# Changing a nanobody against laminin subunit alpha

The binder, a nanobody, covers a patch of loops on laminin subunit alpha from Eumalacostraca. This surface mixes acidic aspartates with exposed leucine, isoleucine and tyrosine side chains, and offers backbone groups for hydrogen bonding.

Target sequence, possibly a single domain: MCASGYHGKATKGTPYDCLICACPLPSKTNNFAESCDFLDDGQSIRCDCKEGYVGERCEHCAAGYYGQPEILGQRCQPCQCNENINPNDLDACDYITGHCLTCLNNTYGNACERCAPGYFGDAIALKNCEHHCLAYQHTWSQDI

Starting nanobody: EVQLVESGGGLVQAGGSLRLSCVASGITLGSRGQAWYRQPPGNERDWVATIVRGRIQYADSVKGRFTVSRDNAKNTLYLQMNSLEPEDTATYYCWDQRRRIWGQGTLVTVSS

Predicted complex (target, then binder):
Amino acid sequence: MCASGYHGKATKGTPYDCLICACPLPSKTNNFAESCDFLDDGQSIRCDCKEGYVGERCEHCAAGYYGQPEILGQRCQPCQCNENINPNDLDACDYITGHCLTCLNNTYGNACERCAPGYFGDAIALKNCEHHCLAYQHTWSQDI
Amino acid sequence: EVQLVESGGGLVQAGGSLRLSCVASGITLGSRGQAWYRQPPGNERDWVATIVRGRIQYADSVKGRFTVSRDNAKNTLYLQMNSLEPEDTATYYCWDQRRRIWGQGTLVTVSS
Repeated sequence: MCASGYHGKATKGTPYDCLICACPLPSKTNNFAESCDFLDDGQSIRCDCKEGYVGERCEHCAAGYYGQPEILGQRCQPCQCNENINPNDLDACDYITGHCLTCLNNTYGNACERCAPGYFGDAIALKNCEHHCLAYQHTWSQDI
Repeated sequence: EVQLVESGGGLVQAGGSLRLSCVASGITLGSRGQAWYRQPPGNERDWVATIVRGRIQYADSVKGRFTVSRDNAKNTLYLQMNSLEPEDTATYYCWDQRRRIWGQGTLVTVSS
């Protein structure tokens, strides 16, 4: 059997018995598969992707990750959303830019770094964005 | 078949306006994440704006000049571009986050 990230049969003892998985590129830099196999048609490939990668050729970042793994030298990275996203949500962050799209915990911003409109507190350290009416009675509402 | 088709590109003078459309078929845009990107000649594809639910985010270079909207009855994403500058010359693409698909693009050329 070939080493992780390679496919073929190590039966001839040549450097070409095991070839790097094209998952998505046939390059050590852009092979994001643990293993791969050719399908029955002999032309389609099945890649078993490393964490953070999805798609038949590991050509996409998983939810909660961003990047363009089909571009040589690029890889998927976790989105930096100050722990204010559900990383399993397909709209959690933009797969290309890493911008946080669906902020939780009443947060807002490209990194979910601010409390959402109408909420007050600290979105990053204290994670206590609260609607002012619930916990605070007087000063804020008197200014309306 | 799932596809996005952009239209509305063309030649426009600096200071002018264009409205781009991205019609989706085979998927429903709904309240999900969609974006506009652009690729200037000889350069990488740059992010322009994203809409998800009712939230819209813009690149700094287009804030105040470009407006994104979505018409769910027509299953269409729009980009209204005002006060166009020569630096806005690019092929504009729409992007669907969940299906990870691009349209084929529409060329915008802004002349001096």

All structures and binding outcomes here are computational estimates, and none has been measured. Residues are numbered sequentially along each chain, not by an antibody scheme. Each step changes the binder's parent sequence, the best design so far, mostly in its three binding loops (CDRs).

Step 1. With T50D/R55K in CDR2, computed binding goes down sharply. In the parent sequence, T50 rests against target L101, while R55 hydrogen-bonds to the backbone of target L101 and G109. The variant has no reliable pose, so its contacts are unknown, and the parent stays.

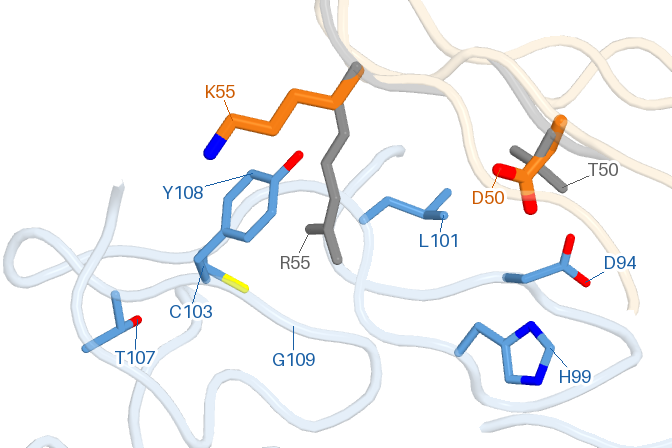
T50D/R55K overlaid on the parent pose near target L101, Y108 and G109, with old side chains gray, new ones orange and target residues blue. In every panel, a dashed line is a polar contact in that particular model; the text follows the consensus of the predictions, so the two can differ.

Step 2. Q97W/R100S in CDR3 is predicted to be very damaging and is dropped. Binder Q97 hydrogen-bonds to the backbone of target L90, C93 and Y95. Binder R100 lies against target H60 and Y95 and bonds to the C61 backbone. The variant cannot be placed confidently; tryptophan may be too bulky, or serine too short.

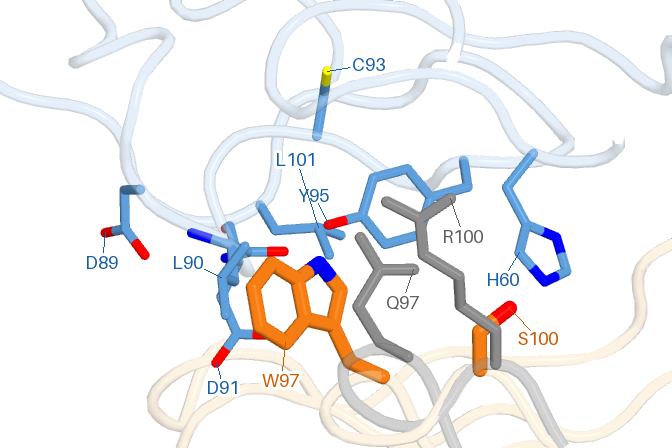
Q97W/R100S overlaid on the parent pose near target H60, C93 and Y95.

Step 3. For R98S/R100Q, predicted binding is far weaker, and the parent stays. Binder R98 forms salt bridges with target D89 and D91. Removing two positive charges beside an acidic surface is plausibly costly, but no dependable pose shows which matters more.

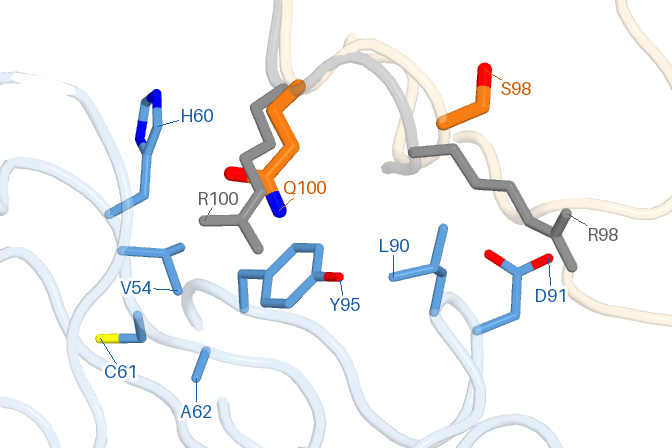
R98S/R100Q overlaid on the parent pose near target H60, D91 and Y95.

Step 4. G33A/T50S is computed to be favorable and becomes the parent sequence. In CDR1, alanine's added methyl group turns a glancing contact with target D91 into packing. Binder S50, a methyl smaller than threonine, only brushes target D94 and L101. The new packing may explain the gain, though neither change is tested alone.

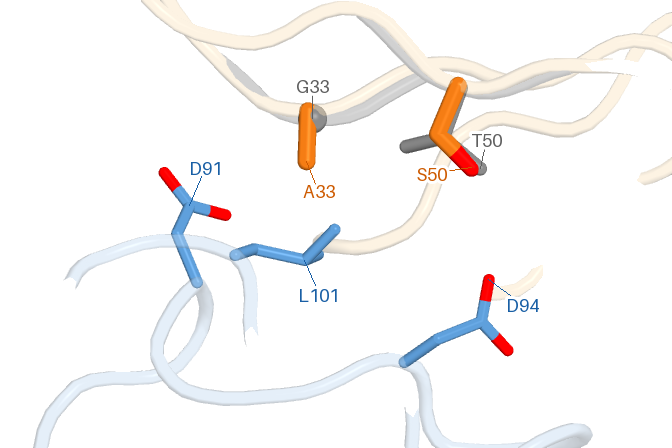
G33A/T50S beside target D91, D94 and L101.

Step 5. W95I/R98H in CDR3 is expected to be a weaker binder and is set aside. Binder W95 packs against target I96, whereas isoleucine merely grazes target Y95. Binder H98 keeps the contact with target L90 but loses D91. New bonds elsewhere, from binder R53 to target D89 and binder W102 to target Y95, apparently do not compensate.

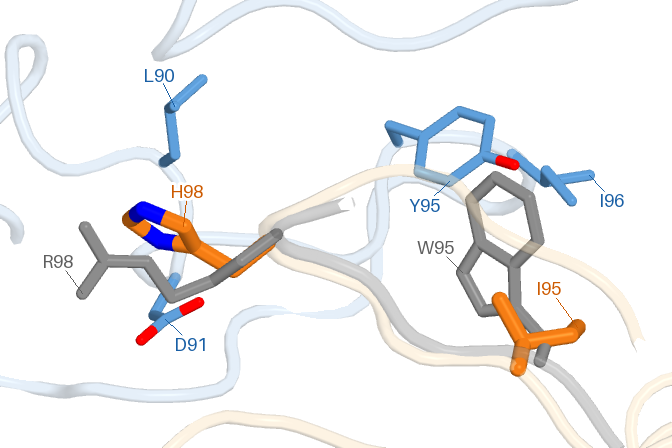
W95I/R98H beside target L90, D91, Y95 and I96.

Step 6. R55K/R98H is predicted to be tolerated, without displacing the parent. Lysine gives up the bond to the target L101 backbone and the packing on Y108, and histidine again holds only target L90. Binder R53 gains salt bridges to target D89 and D91, perhaps offsetting these losses. This hints that W95I is the costlier change in step 5.

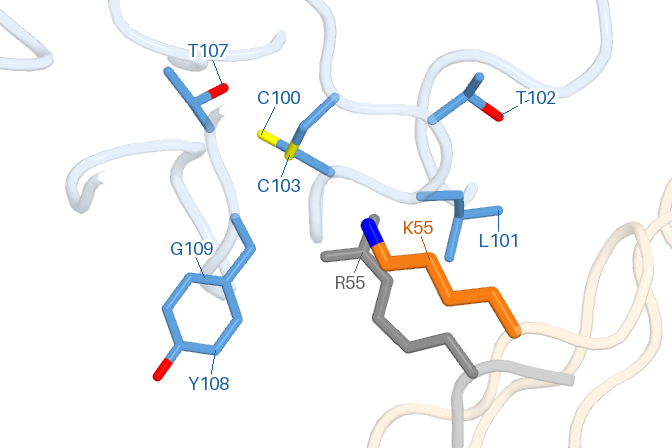
R55K beside target L101 and Y108.

Step 7. R53E/R98Y sends computed binding far down and is rejected. In the parent, CDR2's R53 hydrogen-bonds to target T102, and R98 leans on target L90 and D91. No reliable pose emerges, but trading two positive charges for a negative one may repel the target's aspartates.

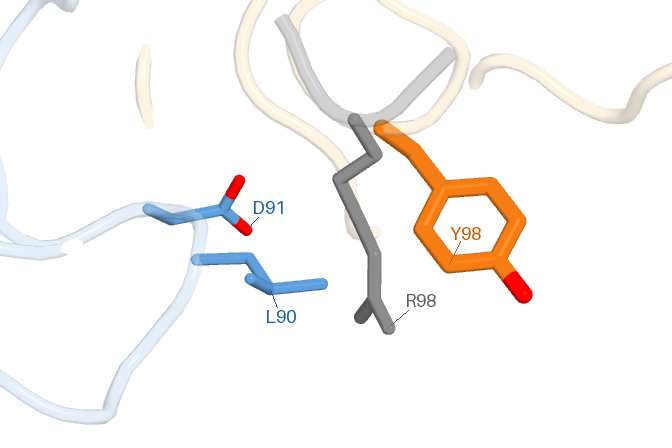
R98Y overlaid on the parent pose near target L90 and D91.

Step 8. With Q97N, predicted binding is stronger, and the change is carried forward. Asparagine, one methylene shorter, keeps the bonds to the target C93 and Y95 backbone, exchanges the L90 bond for one to D91, and adds packing on D94. The backbones of binder A33 and R98 also gain bonds to target D91, although R98 stops packing on it. The shorter amide seems to fit this loop more closely.

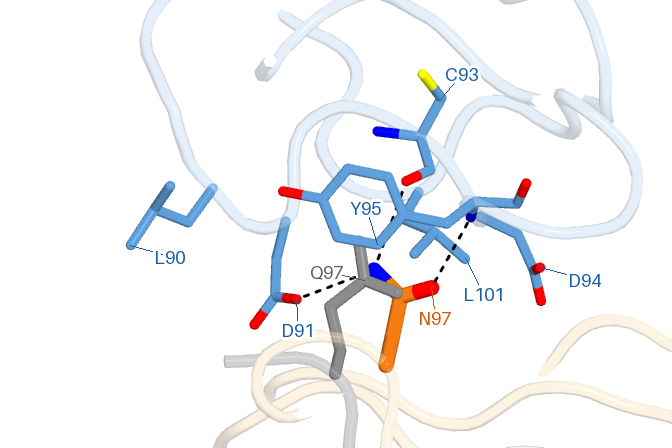
Q97N beside target D91, C93, D94 and Y95.

Step 9. R32T/R100P is computed to be highly unfavorable, so the parent stays. Binder R32, in CDR1, only skims target D91, whereas R100 engages target H60, C61 and Y95. Proline lacks arginine's reach and may distort CDR3, but there is no trustworthy pose to check.

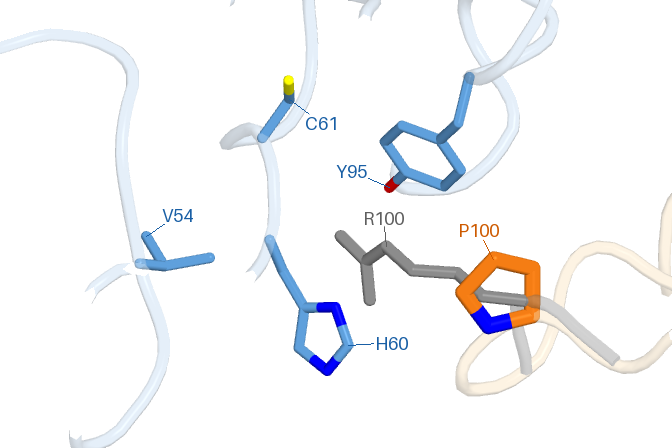
R100P overlaid on the parent pose near target H60, C61 and Y95.

Step 10. A35I/R55I leaves computed binding about level and is not kept. In CDR1, I35 packs against target D94, which alanine hardly reaches, while binder I55 loses steady contact with the target. Elsewhere, binder R53 gains a salt bridge to target D89, and binder R98 swaps its backbone bond to target D91 for packing. Gains and losses may cancel.

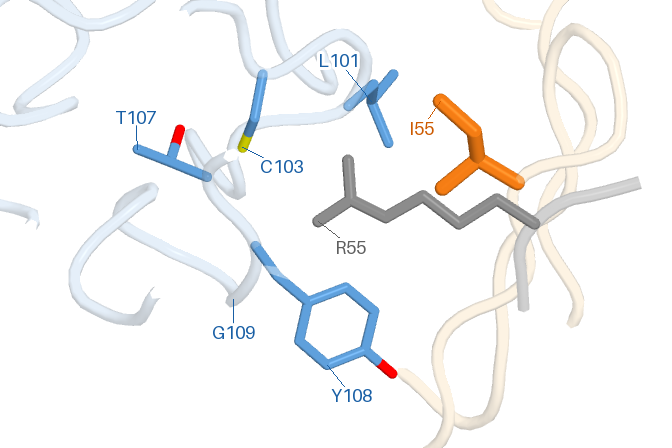
R55I beside target L101 and Y108.

Step 11. With R55F/Q57S, predicted binding is essentially unchanged, and the parent stays. Phenylalanine makes no lasting contact. Serine only grazes target N110, where glutamine hydrogen-bonds to both G109 and N110. These losses carry no evident cost, suggesting that this part of CDR2 contributes little.

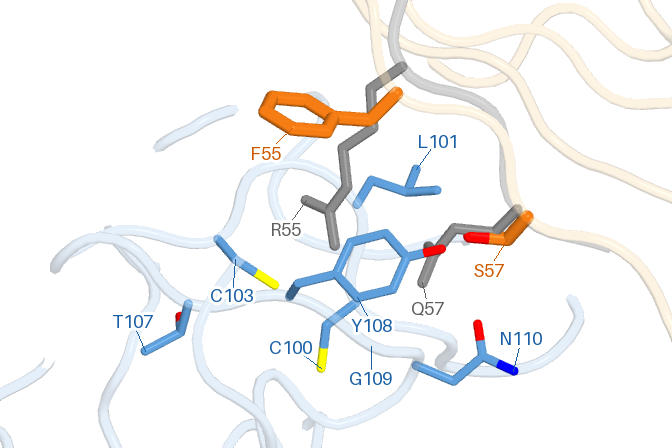
R55F/Q57S beside target L101, G109 and N110.

Step 12. R98G/R100W is expected to be a much weaker binder and is discarded. The variant finds no dependable pose. Glycine cannot replace R98's salt bridge to target D91, and tryptophan may be unable to reproduce R100's bond to the target C61 backbone.

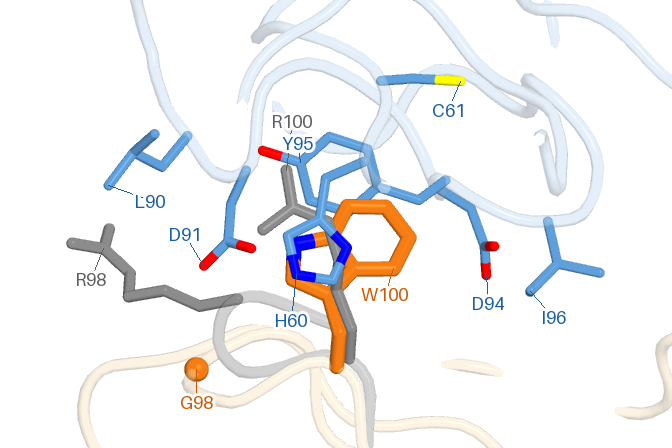
R98G/R100W overlaid on the parent pose near target H60, C61 and D91.

Step 13. With R32G/R100K, computed binding goes down steeply, and the parent stays. Glycine, like R32, only brushes target D91. Lysine keeps the charge and the packing on target H60 and Y95 but loses the C61 backbone bond. The pose shifts, and binder N97 no longer packs on target Y95. Charge alone may therefore be insufficient at binder position 100, although glycine could also loosen CDR1.

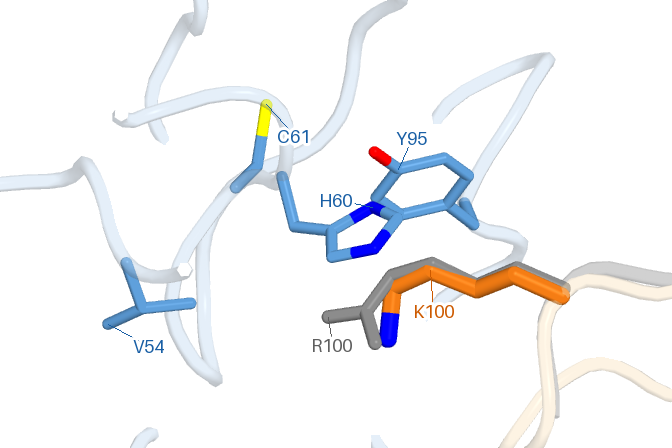
R100K beside target H60, C61 and Y95.

Step 14. R55L/R100Y is predicted to be severely damaging and is dropped. Both arginines donate hydrogen bonds to the target backbone, and the variant cannot be placed reliably. Since binder position 55 accepts lysine, isoleucine and phenylalanine in other pairs, R100Y is the likelier cause.

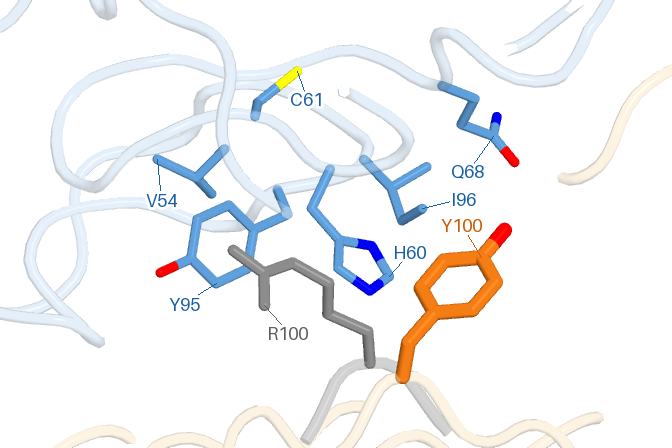
R100Y overlaid on the parent pose near target H60, C61 and Y95.

Step 15. For Q57A/R98K, predicted binding is far weaker, and the parent stays. Alanine removes the amide that bonds to target G109 and N110, while lysine keeps a positive charge for target D91. No reliable pose results. Both positions tolerate other replacements, so the contacts do not explain a loss this large.

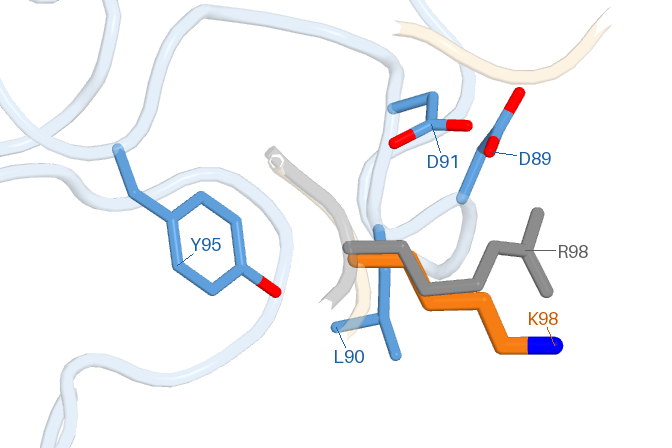
R98K beside target D89, L90 and D91.

Step 16. R55N/R100L is computed to be very unfavorable and is not kept. The variant's pose is uncertain, but leucine's side chain cannot hydrogen-bond to target C61. That probably matters more than disturbing R55's bond to target L101.

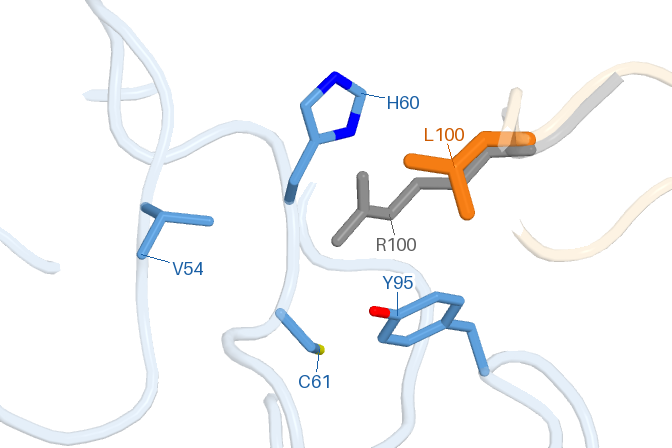
R100L overlaid on the parent pose near target H60, C61 and Y95.

Step 17. R32Y/G54E is predicted to be advantageous and becomes the parent sequence. Tyrosine, like arginine, only skims target D91, and CDR2 position 54 has no steady contact before or after. Elsewhere, binder Q57 gains packing on target Y108, and binder R98 on target D91. The changed residues' own contacts do not explain the benefit, which may be indirect.

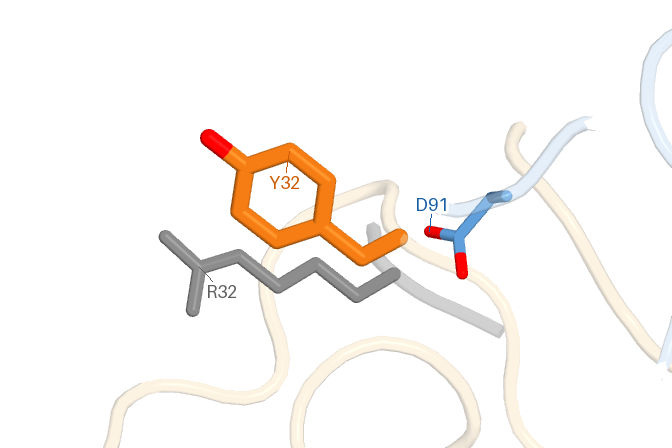
R32Y beside target D91.

The best design overall carries R32Y/G33A/T50S/G54E/Q97N. Its predicted binding is far stronger than the starting nanobody's, and its interface is modelled with confidence.

Final sequence: EVQLVESGGGLVQAGGSLRLSCVASGITLGSYAQAWYRQPPGNERDWVASIVRERIQYADSVKGRFTVSRDNAKNTLYLQMNSLEPEDTATYYCWDNRRRIWGQGTLVTVSS

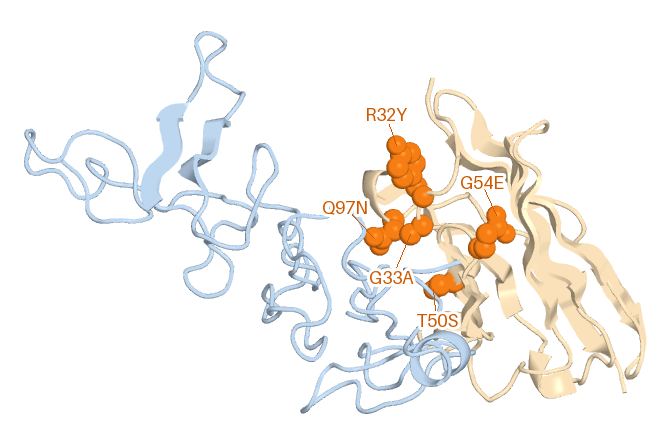
The final complex, with the target pale blue, the binder pale orange and side chains that differ from the start as orange spheres.

## What this target wants from a binder

The predictions favor an interface carried by CDR3. At binder position 97 they prefer asparagine, a short amide that bonds to target D91 and the neighboring backbone; this is the only benefit isolated by a single change. At 100 they favor arginine, which packs on target H60 and Y95 while bonding to C61. Every variant replacing it fares far worse, even with lysine, though each carries a second change. Arginine at 98 suits target D89 and D91, with histidine tolerated in one pairing.

Around this core, the favored designs keep binder Y37, W95 and W102 against target I96. They also include the small residues A33/S50 and the pair Y32/E54, each supported only as a pair. Binder position 55 appears permissive, and I35 and S57 are tolerated alongside changes there.

The predictions argue against replacing R100 and, more tentatively, against a bulky residue at 97, a smaller one at 95, or acidic residues at 50 and 53. Negative charge is not excluded everywhere, since the best design carries E54, which makes no steady contact with the target.